Our target was a DNA-binding transcriptional regulator of the MarR family, from Actinomycetes. The site was a largely helical surface, with hydrophobic patches set among charged residues and a loop running alongside.

The target sequence: MSPEDWQFWDTWMRAHRLLVAELDRALQRDCGISKAEFSVLMTLRQPMRVGALADALGWEKSRVSHLLTRMEHRGLVERTEDGASGRRTGVGPTADGRRTAERAIRAHGGNIRRLVLDRLTPEQAAAIRGWSEQVVRRLDG

The nanobody we started from: QLQLVESGGGLVQAGGSMRLSCAASRNIRYNPVGWHRQAPGKQRELVAKIRGSRTYYADSVKGRFTISRDNTKNTVYLQMNSLKVEDTAVYYCAAFNTGVGFAYWGQGTQVTVSS

Folding the sequences together gives this model.
Amino acid sequence: MSPEDWQFWDTWMRAHRLLVAELDRALQRDCGISKAEFSVLMTLRQPMRVGALADALGWEKSRVSHLLTRMEHRGLVERTEDGASGRRTGVGPTADGRRTAERAIRAHGGNIRRLVLDRLTPEQAAAIRGWSEQVVRRLDG
Amino acid sequence: QLQLVESGGGLVQAGGSMRLSCAASRNIRYNPVGWHRQAPGKQRELVAKIRGSRTYYADSVKGRFTISRDNTKNTVYLQMNSLKVEDTAVYYCAAFNTGVGFAYWGQGTQVTVSS
């Protein structure tokens, strides 16, 4: 790695972190939720067991459970019955949770467009798309 | 956005086989995809998941169900063999969006296994 290669790598990693942080701040400012809460609300379209939600998100169950407890206190989600047991082991969105999810996907999309997509030339967008697809193809499957 | 449509469900006798399809409205080559099911009176549970070449199966279906993907058709399949009455459920596919960190769901297909 040349010094120029290290500088490119550092700049790229820093740019990524800065963009992600700005999008996360915008989501919090616009909708009052974290990225993690957004992920839950967008995944939780219907009542489901906490374990199934964790599996769909690819998260540890304990992490999801802690987040759900905070979201319940904020009125975004509610516990639901597992009909077989009668226990309230499931979770579903509230009306406020559904409205928040709808606002958040629109606001987040708008912020991605304003902060990232609108800042790219067509050439830059094509290059980033091509490189990103290559990386994902090689490393994700 | 991304739309998922499940198909292939129906009525089958115990011991029989059935193949479910999950057709995506666009390329899902890079999305982890899972099959979930929800039995009457129960909550939704993961049955099988595919990510790249890696697969996962719930213990209750291991050895009987096989998940696969045809990227040329933007479709993921669930082959279900040796079906049991306990497999009766609505089956849903989900594609995980790793960029935003949430899953898209289909509307489900009913599978009914009669004794």
């Amino acid at each position: 790695m040349s010094p120029e290669d290290w500088q490119f790598w550092d700049t790229w990693m820093r740019a990524h972190r800065l963009l992600v942080a700005e999008l996360d701040r915008a989501l919090q400012r616009d909708c009052g939720i974290s990225k993690a809460e957004f992920s839950v609300l967008m995944t939780l379209r219907q009542p489901m067991r906490v374990g199934a939600l964790a599996d769909a998100l690819g998260w540890e169950k304990s992490r999801v459970s802690h987040l759900l407890t905070r979201m319940e206190h904020r009125g975004l989600v509610e516990r639901t019955e597992d009909g077989a047991s009668g226990r309230r082991t499931g979770v579903g969105p509230t009306a406020d949770g559904r409205r928040t999810a709808e606002r958040a996907i629109r606001a987040h999309g708008g912020n991605i467009r304003r902060l990232v997509l609108d800042r790219l030339t067509p050439e830059q967008a094509a290059a980033i798309r091509g490189w990103s697809e290559q990386v994902v193809r090689r490393l994700d499957g | 956005q991304l739309q998922l449509v499940e198909s292939g469900g129906g009525l089958v006798q115990a011991g029989g086989s059935m193949r479910l399809s999950c057709a995506a409205s666009r390329n899902i080559r890079y999305n982890p995809v899972g099959w979930h099911r929800q039995a009457p009176g129960k909550q939704r549970e993961l049955v099988a998941k595919i990510r790249g070449s890696r697969t996962y199966y719930a213990d209750s279906v291991k050895g009987r169900f096989t998940i696969s993907r045809d990227n040329t058709k933007n479709t993921v399949y669930l082959q279900m063999n040796s079906l049991k009455v306990e497999d009766t459920a609505v089956y849903y596919c989900a594609a995980f969006n790793t960029g935003v960190g949430f899953a898209y769901w289909g509307q489900g297909t009913q599978v009914t296994v009669s004794s």

Every structure and every shift in binding here came from computational prediction, and nothing was measured at the bench.

At the start, the binder's CDR3 lay against target residues including F38, M42 and L57, while CDR1 reached V136 and R137. Its framework also took part, notably around target M48 and R49. Each trial made a change to the best design so far, which I'll call the template.

We began with Y30E in CDR1, where the tyrosine rested against target V136 and R137. The variant's predicted binding paralleled the template's, so the template stayed. Glutamate touched only V136, and losing the R137 contact had no evident cost in this design.

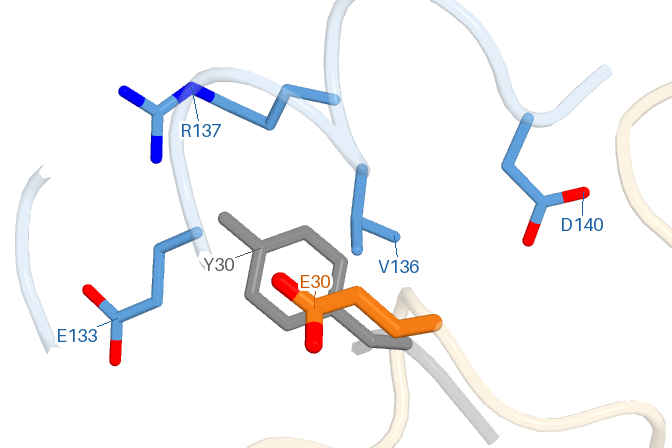
Y30E near target E133, V136, R137 and D140, with the old side chain gray, the new one orange and target residues blue. Only one of the repeated predictions is pictured each time, with dashes for its possible hydrogen bonds; the text follows the consensus of the predictions, so the two can differ.

Next came F96L in CDR3, whose phenylalanine leaned on target L57. When it was introduced, the modelled complex was tighter, and this variant became the template. Leucine still met L57, which suggests that a smaller, branched hydrophobic side chain fitted the same spot more comfortably.

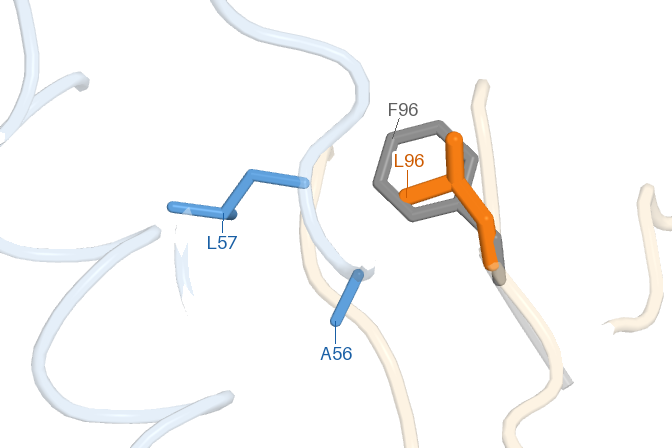
F96L beside target A56 and L57.

F102K replaced a CDR3 ring nestled among target F38, S39, M42 and I105. For this change, predicted binding was far lower. The binder could not be placed with confidence, so there were no new contacts to read. The likely trouble was burying a charge in a mostly oily pocket.

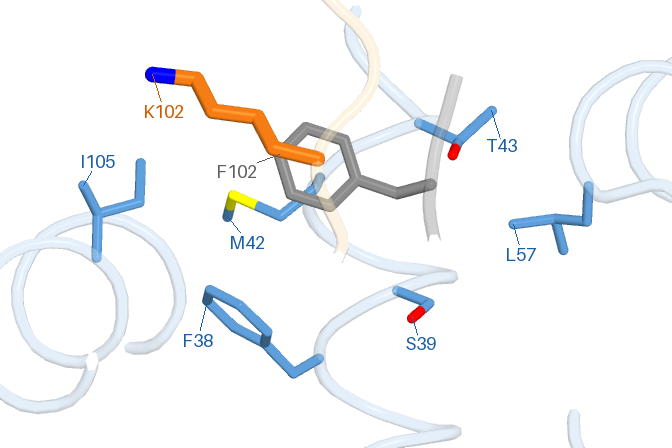
F102K with target F38, S39, M42 and I105.

F102M put methionine in place of that same ring, between target F38, S39, M42 and I105. Introducing it lowered computed binding. Methionine reached only M42, and binder Q43 lost touch with target R49. Staying hydrophobic was less costly than adding a charge, but a slim chain probably could not fill the ring's space.

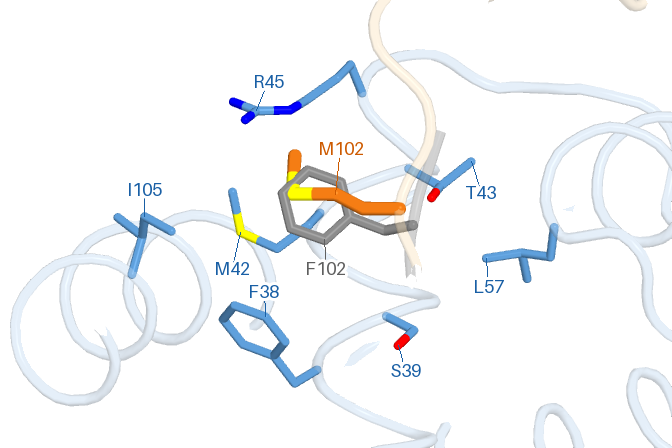
F102M among target F38, S39, M42 and I105.

A103D altered a CDR3 alanine that touched target A56 and hydrogen-bonded through its backbone to T43. Bearing this substitution, the binder was predicted to bind far less strongly. No reliable arrangement of the complex emerged. Aspartate may have been too large, or too costly to strip of water, where a methyl group had sat.

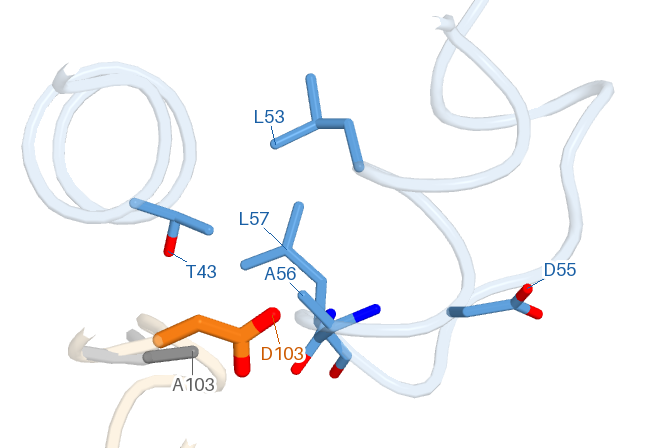
A103D laid onto the earlier design's pose, near target T43, D55 and A56.

V100K, also in CDR3, replaced a valine whose backbone hydrogen-bonded to target K35. In predicted binding, the variant underperformed the template by a wide margin. Its position on the target was uncertain, so repulsion between the new lysine and K35 remained only a plausible explanation.

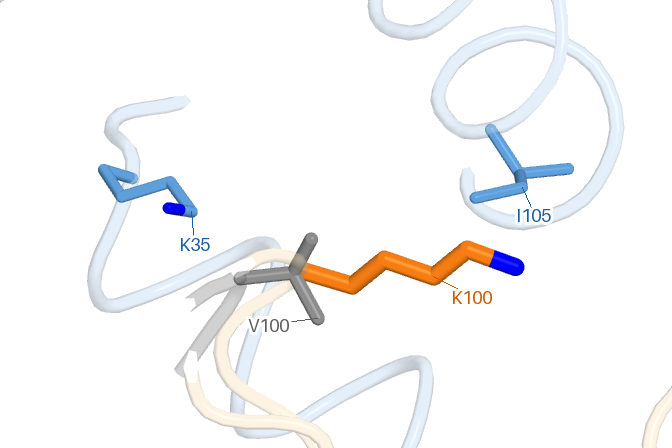
V100K with target K35 and I105.

S53G took us to CDR2, and to a serine with no lasting target contact. With glycine introduced, the predicted complex was tighter, making F96L+S53G the template. Glycine made no lasting contact either. Elsewhere, binder R44 came against target M48, while binder Y30 lost a hydrogen bond to target R137. Extra backbone freedom may have let the binder settle differently, but the contacts did not really explain the gain.

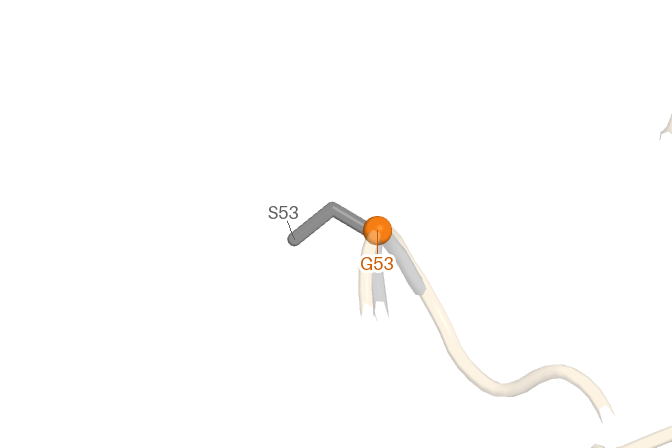
S53G, with the old binder laid onto the new pose and no target residue close enough to draw.

Y30K returned to the CDR1 tyrosine, which now lay across target V136, R137 and G141. For this variant, computed binding was lower. Lysine traded those contacts for a hydrogen bond to the backbone of target D140. Binder R51 lost its salt bridge to D140, and binder Q43 its contact with target R49. The new bond apparently could not repay those losses.

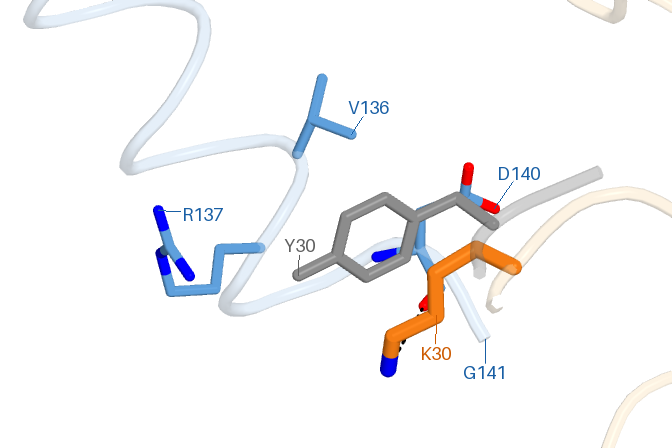
Y30K near target V136, R137, D140 and G141.

V100Y put an aromatic ring where valine had made its backbone hydrogen bond to target K35. Introducing it sharply lowered predicted binding. Tyrosine reached target H108 and I112, and its backbone bonded to S39 instead of K35. That switch suggests the bulky ring displaced the loop, so new contacts need not mean a better fit.

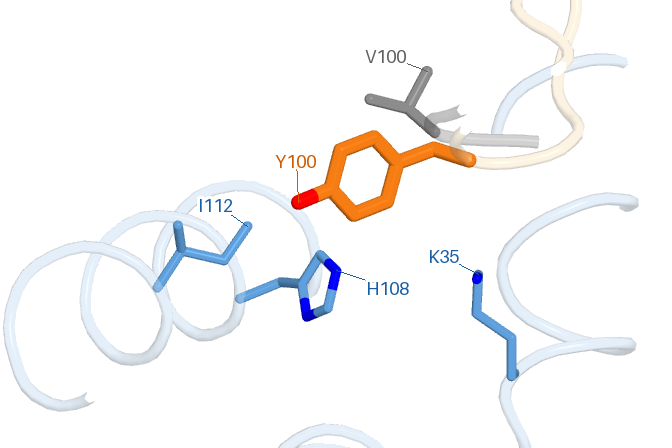
V100Y with target K35, H108 and I112.

L96Y exchanged the leucine resting on target L57 for tyrosine. Carrying it, the binder was expected to hold the target far less strongly. Tyrosine met target A56 instead. Binder Y30 gained contact with target E133 and a hydrogen bond to R137, but the framework suffered: H36 left target A52, R44 left target M48, and E45 lost its salt bridge to target R49. The larger side chain may have tilted the whole binder.

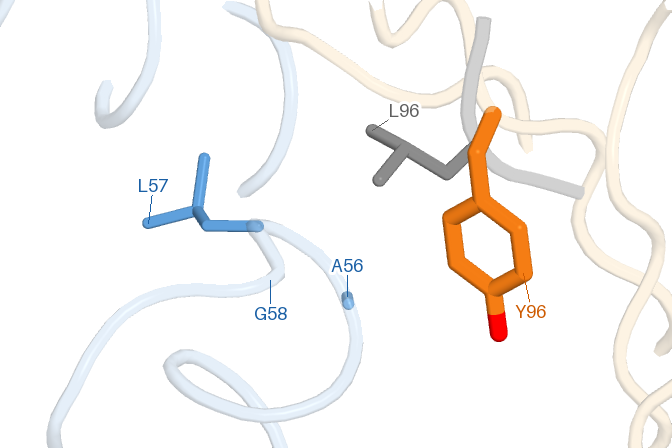
L96Y beside target A56, L57 and G58.

Y30L placed leucine where tyrosine spanned target V136, R137 and G141. This variant's modelled binding fell short of the template's. Leucine kept V136 and picked up E133, but missed R137 and G141. Hydrophobic character alone seemed a poor substitute for the ring's reach.

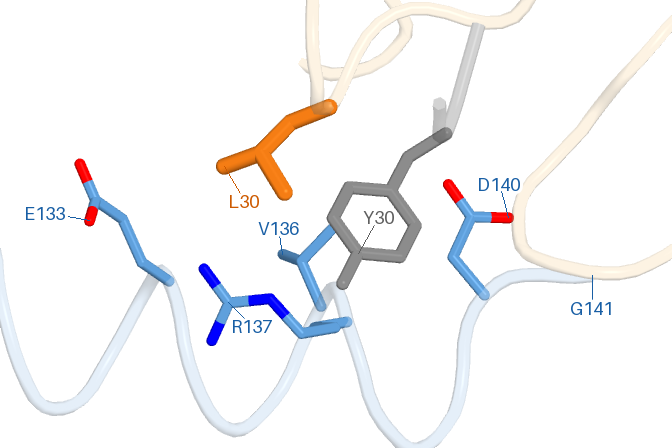
Y30L near target E133, V136, R137 and G141.

G101N added a side chain to a CDR3 glycine whose backbone hydrogen-bonded to target S39. Once it was introduced, the computed complex was weaker. Asparagine kept that bond and also touched target W59, so the contacts offered no clear reason. Perhaps the loop preferred a shape that glycine adopts more easily.

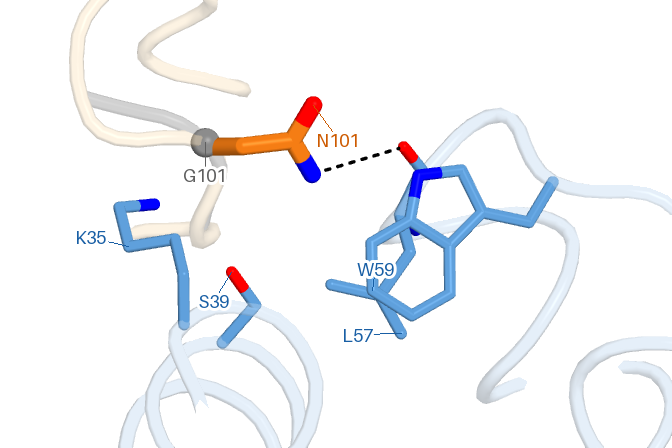
G101N with target K35, S39, L57 and W59.

Y30E was then tried on the F96L+S53G template, where tyrosine touched target V136, R137 and G141. Here, predicted binding was lower. Glutamate reached V136 and R137, though without forming a salt bridge, and binder W105 lost contact with target A56. Notice that this change had been neutral at the start. The ring may have mattered more once it also covered G141.

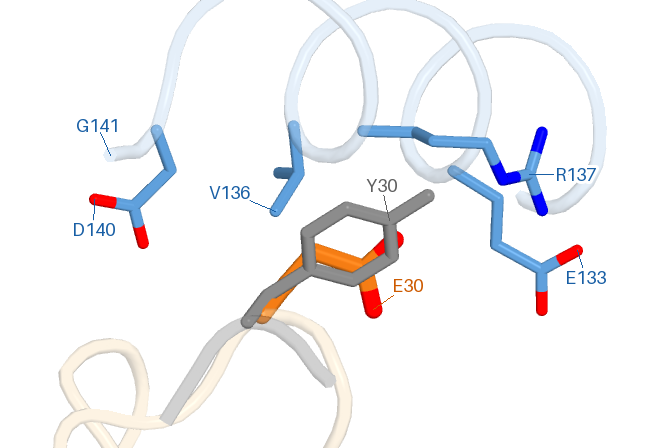
Y30E near target V136, R137, D140 and G141.

Y30V set a short, branched side chain in place of the ring over target V136, R137 and G141. Introducing it reduced modelled binding. Valine touched only V136, a suitable hydrophobic partner, and was presumably too short to reach the others.

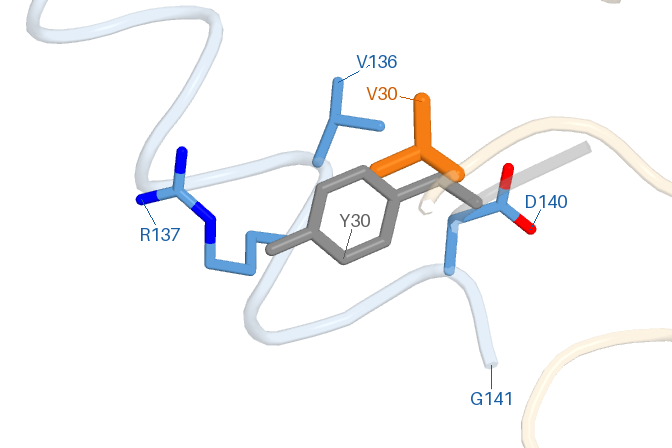
Y30V with target V136, R137, D140 and G141.

L96T swapped the leucine against target L57 for a smaller, polar residue. With this substitution, the binder was predicted to bind much less strongly. It had no dependable placement on the target. Threonine probably offered too little hydrophobic surface to L57, while bringing a hydroxyl that needed a partner.

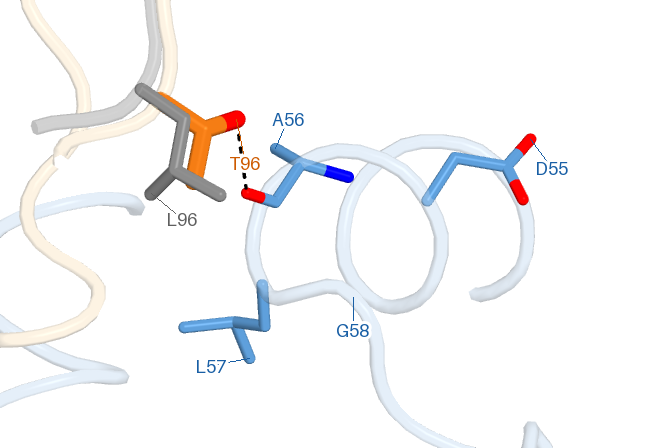
L96T beside target D55, A56, L57 and G58.

Y30T kept a hydroxyl but removed the ring that covered target V136, R137 and G141. The variant underperformed the template in predicted binding. Threonine touched only V136, and although binder R44 gained contact with target Q46, binder R51 lost its salt bridge to target D140. As with valine, limited reach was the likely problem.

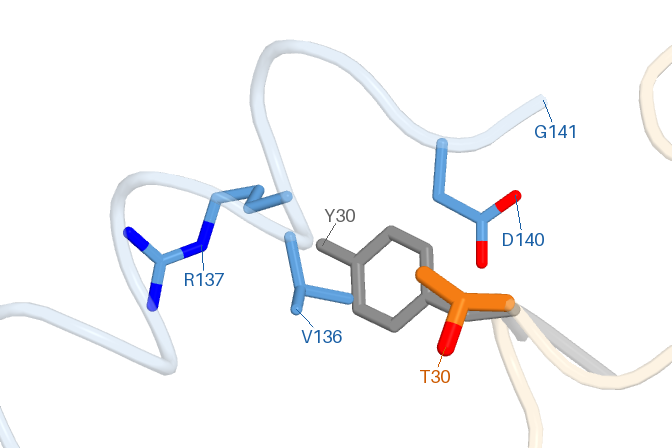
Y30T near target V136, R137, D140 and G141.

The best design of the series was therefore F96L+S53G. It ranked far above the start in predicted binding, with moderate confidence in its modelled interface.

Its sequence: QLQLVESGGGLVQAGGSMRLSCAASRNIRYNPVGWHRQAPGKQRELVAKIRGGRTYYADSVKGRFTISRDNTKNTVYLQMNSLKVEDTAVYYCAALNTGVGFAYWGQGTQVTVSS

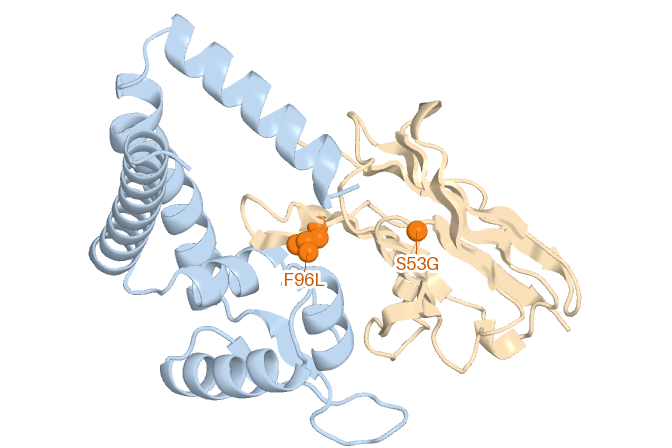
The whole final complex, with the target pale blue, the binder pale orange and the changes F96L+S53G marked by orange spheres.

So what did this target want from a binder? The predictions favored a closely fitted, uncharged stretch of CDR3. The binder's F102 supplied an aromatic ring for the pocket formed by target F38, S39, M42 and I105. At binder position 96, a medium-sized hydrophobic leucine suited target L57 better than phenylalanine, and far better than tyrosine or threonine. Binder V100, G101 and A103 made backbone hydrogen bonds to target K35, S39 and T43, respectively, and these compact residues beat every larger replacement tried.

Outside CDR3, the predictions favored glycine at binder position 53 and a broad tyrosine ring at 30, lying across target V136, R137 and G141. Binder Q43 and W105 added hydrogen bonds and close contacts around target M48, and salt bridges joined binder E45, K49 and R51 to target R49, D55 and D140, respectively, though no trial tested those positions directly. The things to avoid, by these predictions, were charges like those tried at binder positions 100, 102 and 103, added bulk at 96, 100 or 101, a small polar residue at 96, and giving up the rings at 30 and 102.